# A minibinder for kinesin light chain

Kinesin light chain is the subunit that helps link the kinesin motor to its cargo. The site studied here was largely helical, with exposed hydrophobic side chains, several acidic residues and an adjoining loop.

Target sequence: MEQYQRALEIKLKALGPDHSSTAIGYDSIGNLFRDQGKFEDAMEQYQRALEIRLKALGPDHSSIASTCHCIGNVLSDQGKHEEAMEQYQRALEIKLKALGPDHSSTAITYHSIGNLLHKQGKYEDAMEQYQIA

Starting binder, 81 residues: MSAREYALATLRLLRLFMKARKAGDEKAMEKALKSLEKLEKDLKKFMKKHGESEALKAILSFLRSTRSYAKEMIKIHKKHH

Backbone model:
Amino acid sequence: MEQYQRALEIKLKALGPDHSSTAIGYDSIGNLFRDQGKFEDAMEQYQRALEIRLKALGPDHSSIASTCHCIGNVLSDQGKHEEAMEQYQRALEIKLKALGPDHSSTAITYHSIGNLLHKQGKYEDAMEQYQIA
Amino acid sequence: MSAREYALATLRLLRLFMKARKAGDEKAMEKALKSLEKLEKDLKKFMKKHGESEALKAILSFLRSTRSYAKEMIKIHKKHH
């Protein structure tokens, strides 16, 4: 954690708060918070990355999709399946337009949506079984 | 249709289905499922004629997951309504 924060501080000083390399730094810290189960802290980092990328690159850039996918991962870990699906769908739409259907990053999002759909199916089926009297 | 068009069509149908499910619109849910089933059949024919790339296999998997989800949600909806 501390080495990533130090690298981000160097990037802020050298490149400024709105540079795309700074957004990569926030993504990296967000990923580390997610790995620690600190989902609110992860989300804060990804939102900062998203703001930078929207300002620097516009809403249709593939980097926007990358951040949306990361946000989807955290929401899925929190069990917020509807919100996670919205983020993954946004990511997939951008990736299909910007990278194409053959890109490995696009395929990762296909798989994430598929996995979430299976989880939602199992959740709804389990809820039905608990309600059977 | 192209690989891109199959993927975009699957995404559009997933969005339509989820909107219909949120609204409780069973007719719209069933229409979206039928469209997914047709799209899957068309994609399988396309892959047979033009070859099976890794991209097309991933899109078919995405489409199958979407159709399976839609079918399961309609089943649950009918049990409660």

All structures and effects on binding described here came from computer prediction, not from experiments.

Binder helix 1 ran past the target's Pro101, Leu96, Glu93 and Gln89. Binder helix 3 crossed the target's Tyr110 and Leu117 and ended near its Glu124, Asp125 and Glu128. Throughout, residues numbered up to 81 are the binder's, and higher numbers are the target's. Each variant was made from the running best and compared with it.

## The contact faces of helices 1 and 3

The first variant, p.Arg4Tyr + p.Leu14His, was expected to be a weaker binder. Arg4 had rested on the target's Pro101, and Leu14 had grazed Met85, Gln89, Ile113 and Leu117. The variant could not be placed reliably on the target, leaving the role of each swap unclear.

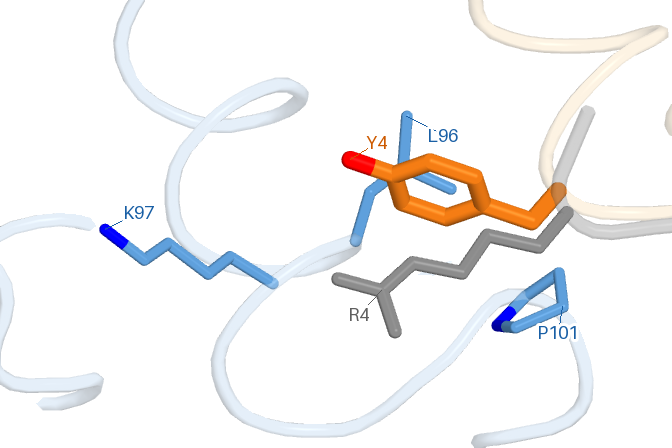
The p.Arg4Tyr swap near Leu96, Lys97 and Pro101, with the old side chain in gray, the new one in orange and target residues in blue. Throughout, dashed lines are the polar contacts of just the one model drawn; the description keeps to bonds found in a majority of the models.

For p.Leu11Met + p.Phe62Tyr, predicted binding was about unchanged. Met11 kept the target's Leu92 and Glu93 but lost Gln89, while Tyr62 sat against Leu92, Tyr110 and Ile113 as phenylalanine had. Similar side chains apparently covered this hydrophobic patch about equally well.

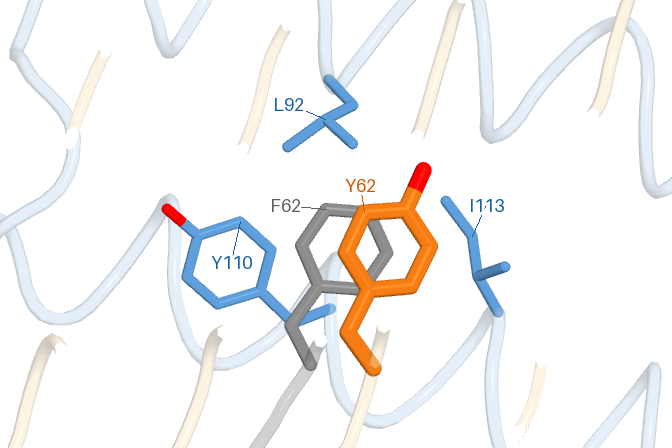
The p.Phe62Tyr swap beside target Leu92, Tyr110 and Ile113.

The pair p.Leu8Met + p.Tyr69Phe was predicted to strengthen binding and became the running best. Met8 stayed on the target's Leu96, and Phe69 added Gln120 and Gly121 to tyrosine's contact with Leu117. Elsewhere, Leu14 gained Gln89 and Met18 lost Met85. Without its hydroxyl, the ring may have settled more closely against the target helix, though neither swap was tested alone.

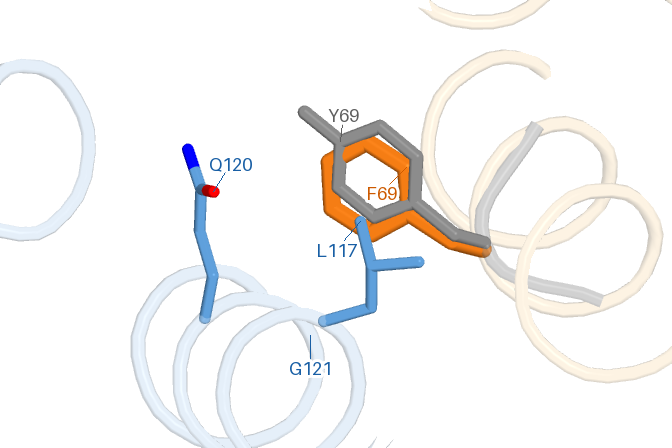
The p.Tyr69Phe swap with target Leu117, Gln120 and Gly121.

## The target loop and the far half of helix 3

Next, p.Arg4Val + p.Ser65Ala was computed to be unfavorable. Val4 still touched the target's Pro101, and Ala65, like serine, only skimmed Gly114 and Leu117. Lys79 gained contact with Glu128. These contacts did not explain the loss.

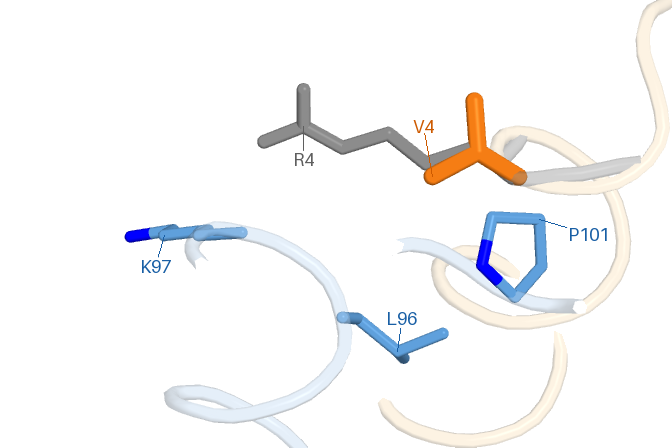
The p.Arg4Val swap near target Leu96, Lys97 and Pro101.

The combination p.Arg4Asp + p.Lys79Glu was expected to hurt. Asp4 remained on the target's Pro101, and position 79 stayed at the fringe of Glu128. Both swaps turned a positive charge negative, which may have suited this acidic surface poorly.

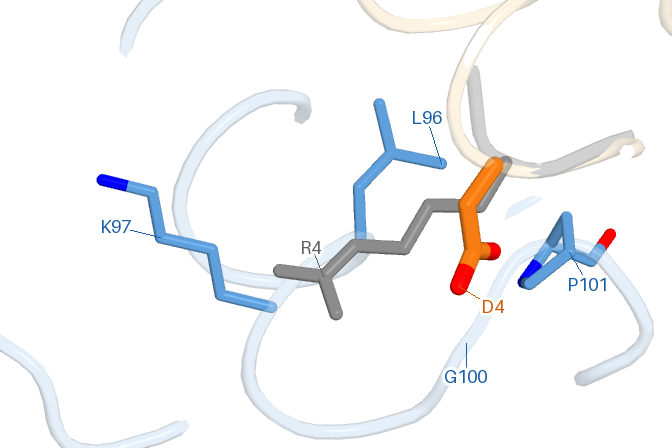
The p.Arg4Asp swap with target Leu96, Lys97, Gly100 and Pro101.

On its own, p.Phe69Trp was predicted to weaken binding. Tryptophan held the target's Leu117 and Gln120 but not Gly121. Met18 regained Met85, while Ile76 came away from Asp125 and Glu128, suggesting that the larger ring nudged the end of helix 3 outward.

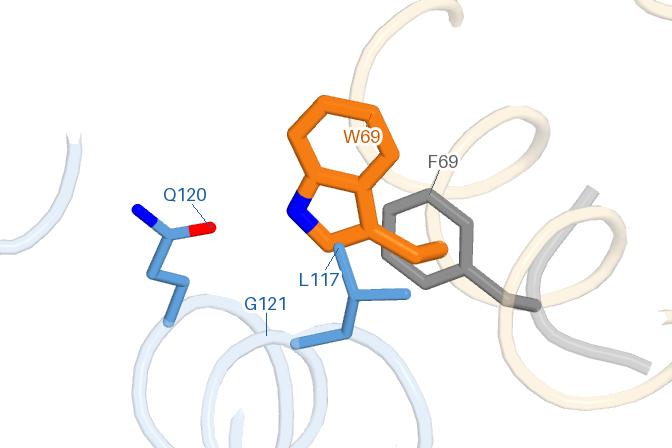
The p.Phe69Trp swap beside target Leu117, Gln120 and Gly121.

A weaker binder was expected from p.Arg21Met + p.Phe69Gln. Neutral Met21 gave up the salt bridge to the target's Glu124 and only brushed Gln120. Polar Gln69 kept Leu117 but traded Gln120 and Gly121 for His118. Some packing formed nearby, but contacts with the distant Pro101 and Tyr110 were lost, so either swap may have shifted the whole binder.

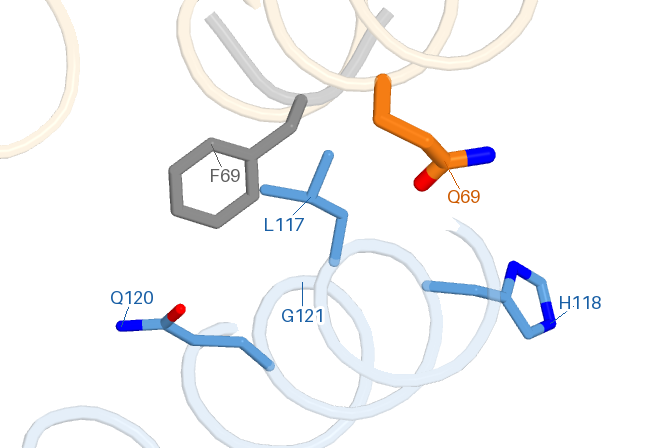
The p.Phe69Gln swap among target Leu117, His118, Gln120 and Gly121.

## Around target Gln89, Leu117 and Tyr110

The single swap p.Met18Glu was expected to help, and it joined Met8 and Phe69 in the running best. Methionine had lain loosely near the target's Gln89 and Gln120, whereas glutamate hydrogen-bonded to Gln89. Arg15 also went from packing against Gln89 to hydrogen-bonding with it, and His80 met Glu128. A carboxylate can accept a hydrogen bond from a glutamine amide, which probably made it the better partner here.

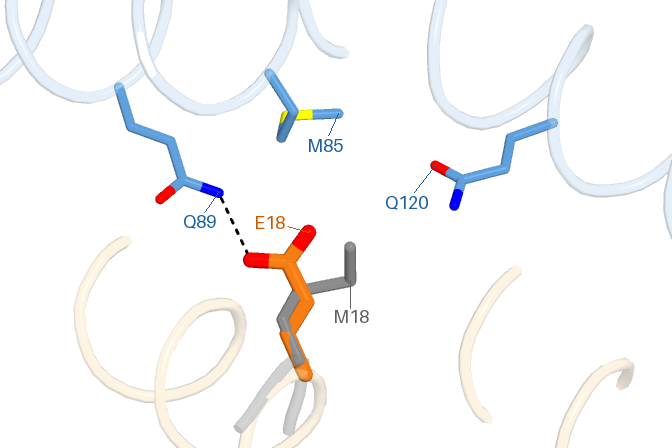
The p.Met18Glu swap near target Met85, Gln89 and Gln120.

With p.Arg4Val + p.Ser65Ile, binding was predicted to weaken sharply. In the running best, Arg4 now hydrogen-bonded to the backbone of the target's Leu96, which valine's side chain could not do. Ile65 pressed on Gly114 and Leu117, and Glu72 left Gly121. The lost bond or crowding at position 65 could have outweighed the added packing.

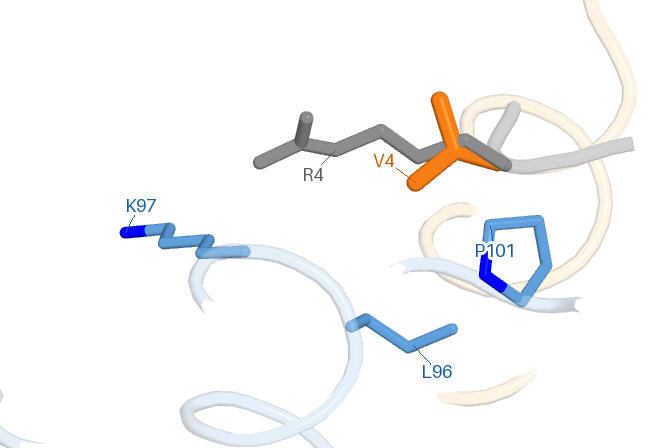
The p.Arg4Val swap beside target Leu96, Lys97 and Pro101.

The variant p.Phe69Leu + p.Lys79Phe was computed to be highly unfavorable. It removed the ring lying on the target's Leu117, Gln120 and Gly121 and replaced a lysine near Glu128 with a hydrophobic residue. No dependable bound structure emerged to separate these effects.

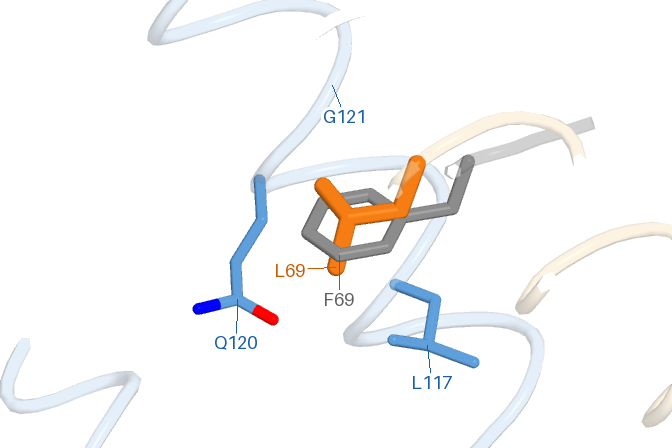
The p.Phe69Leu swap with target Leu117, Gln120 and Gly121.

For p.Glu18Arg + p.Ala58Tyr, the expectation was a much weaker binder, and its placement was uncertain. Arg18 removed the carboxylate that had bonded to the target's Gln89. Tyr58 introduced a large ring where alanine had fitted against Tyr110, possibly more than that space could hold.

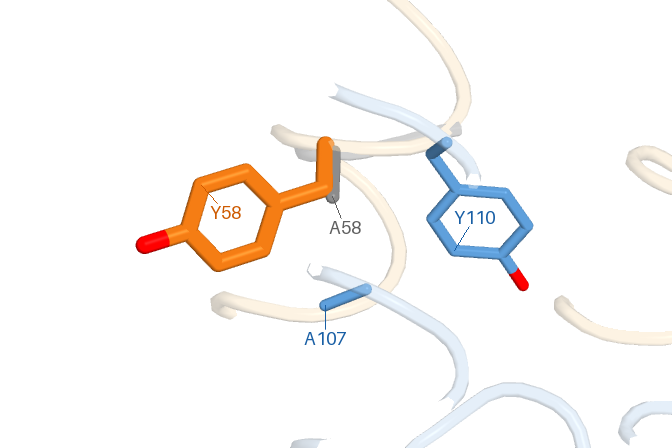
The p.Ala58Tyr swap near target Ala107 and Tyr110, with the variant overlaid on the earlier design's pose.

The pair p.Leu14Gln + p.Ala58Lys was expected to hurt considerably. Again no reliable complex was predicted. Gln14 put a polar group near the target's Met85, Ile113 and Leu117, and Lys58 put a long charged chain by Tyr110. Either might have disrupted hydrophobic packing.

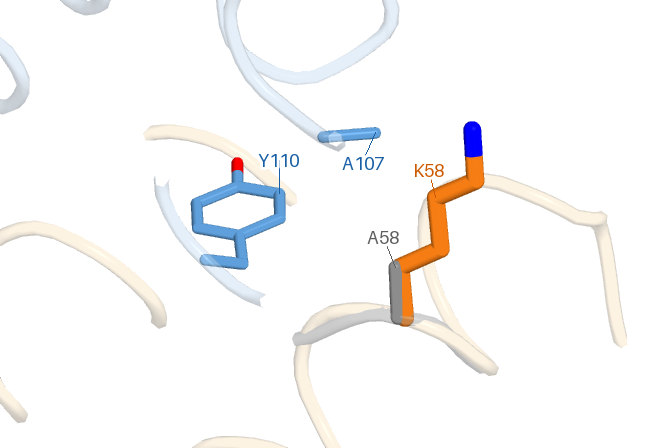
The p.Ala58Lys swap near target Ala107 and Tyr110, with the variant superimposed on the earlier design's pose.

## Along helix 1 and the acidic edge

The swap p.Tyr6Phe was computed to be roughly neutral. Neither ring made lasting contact with the target. The salt bridge from Arg21 to Glu124 disappeared without evident cost, suggesting it was not essential.

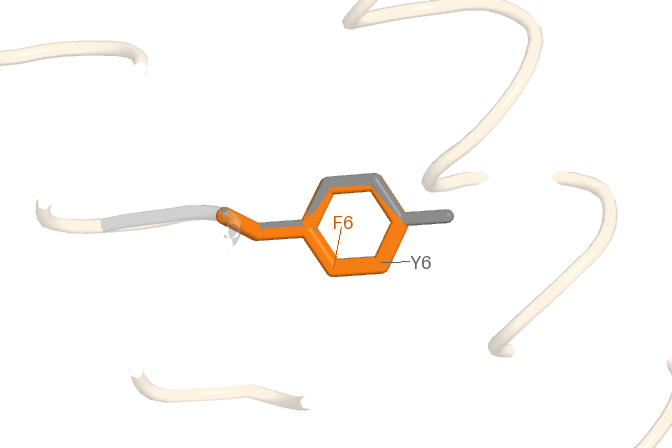
The p.Tyr6Phe swap, with no target residue close enough to draw.

Made alone, p.Arg4Asp was predicted to weaken binding greatly. Aspartate kept the target's Pro101 but lost the hydrogen bond to the Leu96 backbone. Short, negative and unable to donate a side-chain hydrogen bond, it appeared ill matched to this spot.

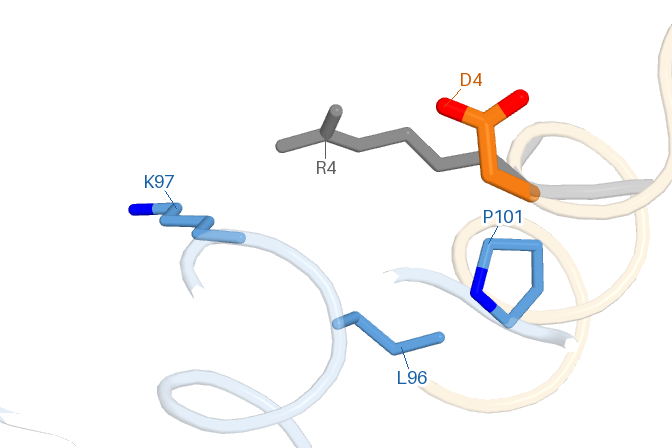
The p.Arg4Asp swap beside target Leu96, Lys97 and Pro101.

The variant p.Leu14Tyr + p.Lys79Arg was expected to be a weaker binder. Tyr14 packed more fully against the target's Met85, Gln89 and Leu117, and Arg79 formed a salt bridge with Glu128. However, Glu18 lost its bond to Gln89 and approached the like-charged Glu82, while Arg21 left Glu124 and joined Lys22 in pairing with Glu82. The bulky ring may have displaced this end of helix 1.

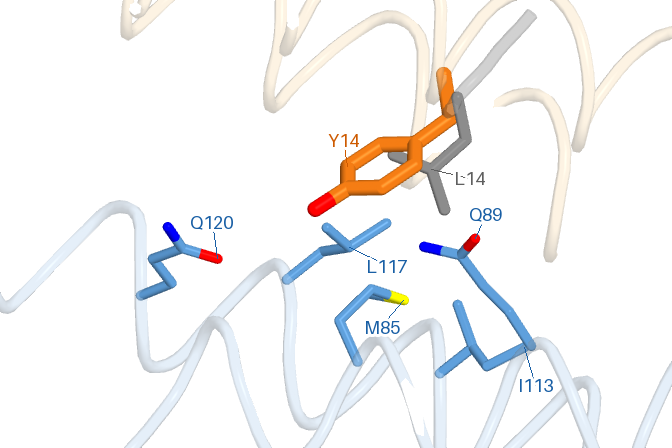
The p.Leu14Tyr swap among target Met85, Gln89, Ile113, Leu117 and Gln120.

Little change in binding was predicted for p.Arg4Gln. Glutamine preserved both the hydrogen bond to the target's Leu96 backbone and the Pro101 contact, and it also leaned on Leu96. This suggested that a flexible hydrogen-bond donor mattered more than positive charge.

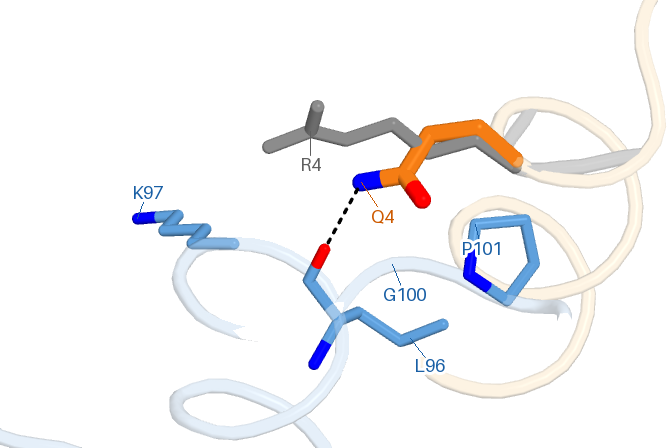
The p.Arg4Gln swap with target Leu96, Lys97, Gly100 and Pro101.

By itself, p.Lys79Arg was expected neither to help nor to hurt. Lysine had scarcely reached the target's Glu128, while arginine formed a salt bridge with Asp125, and Glu72 lost Gly121. Exposed ion pairs often add little because water competes for them. The result pointed to Tyr14 as the likelier problem in the earlier pairing.

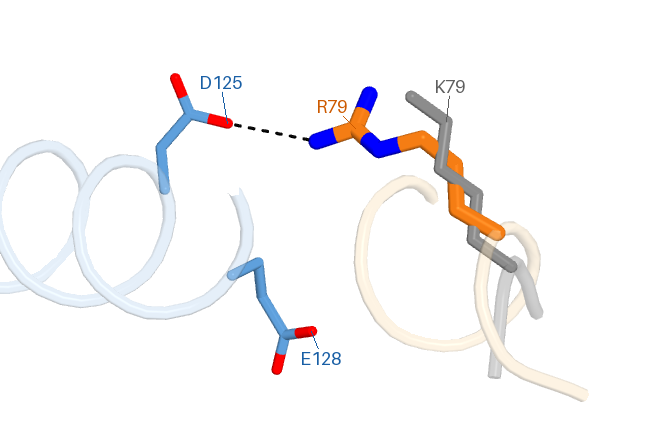
The p.Lys79Arg swap near target Asp125 and Glu128.

## The middle of the interface

The combination p.Leu11Met + p.Phe69Val was computed to be strongly unfavorable and gave no trustworthy bound structure. Leu11 had covered the target's Gln89, Leu92 and Glu93, but methionine had been tolerated there in another pairing. Suspicion therefore fell on valine, probably too short to replace the ring across Leu117, Gln120 and Gly121.

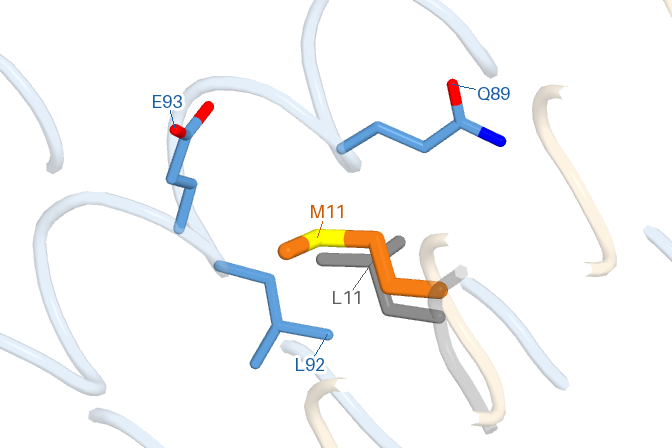
The p.Leu11Met swap beside target Gln89, Leu92 and Glu93.

The variant p.Ala58Asn + p.Thr66Val was predicted to strengthen binding and became the running best. Asn58 stayed against the target's Tyr110, Val66 remained only marginally in touch with Leu117, and His80 left Glu128. The contacts offered no clear explanation, and neither swap could be credited separately.

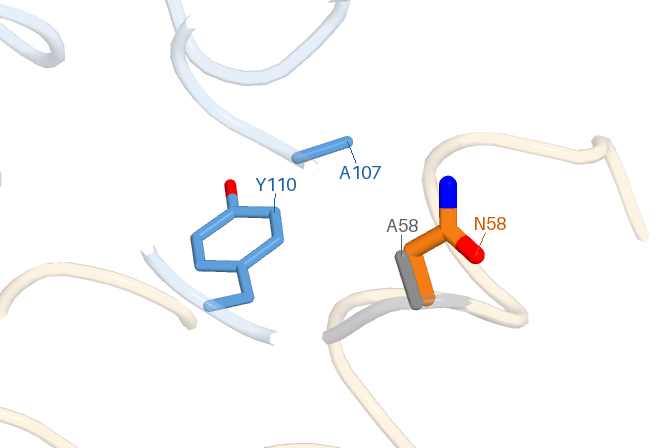
The p.Ala58Asn swap with target Ala107 and Tyr110.

## The resulting complex

The best design overall carried p.Leu8Met + p.Met18Glu + p.Ala58Asn + p.Thr66Val + p.Tyr69Phe. It was expected to be a much stronger binder than the start, and its interface was predicted with confidence.

Final binder: MSAREYAMATLRLLRLFEKARKAGDEKAMEKALKSLEKLEKDLKKFMKKHGESEALKNILSFLRSVRSFAKEMIKIHKKHH

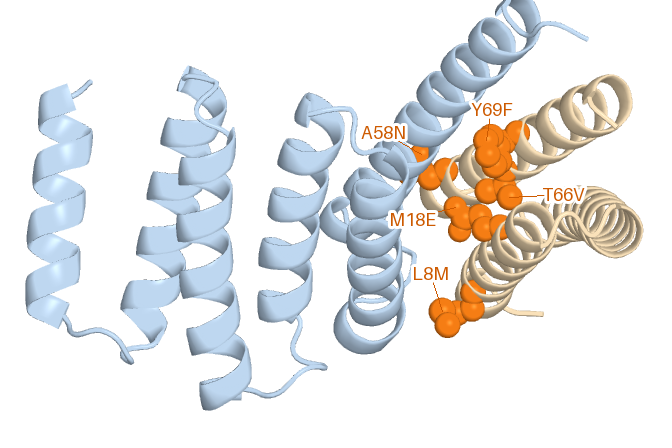
The final complex, with the target in pale blue, the binder in pale orange and side chains that differ from the start as orange spheres.

## What the target wants

The predictions favored a hydrophobic center, with binder Ala7, Met8, Leu11, Ile59 and Phe62 covering the target's Leu92, Leu96, Tyr110 and Ile113. Phenylalanine was preferred at binder position 69, against Leu117. Tryptophan there was computed to be unfavorable, as were the pairs containing glutamine, leucine or valine.

At the polar rim, the predictions favored Glu18 and Arg15 hydrogen-bonding to the target's Gln89, with Arg15 also paired to Glu93. Binder position 4 did best with arginine or glutamine beside Pro101, although Arg4's bond to the Leu96 backbone was not seen in every model, including the final one. Binder Met73 and Ile76 lay along the acidic edge, where an extra salt bridge from position 79 brought no predicted gain.

The clearest thing to avoid was aspartate at position 4. On evidence from paired swaps only, the predictions also favored keeping Leu14, a small residue at 65, and a compact one such as asparagine at 58, accompanied by Val66, over tyrosine or lysine.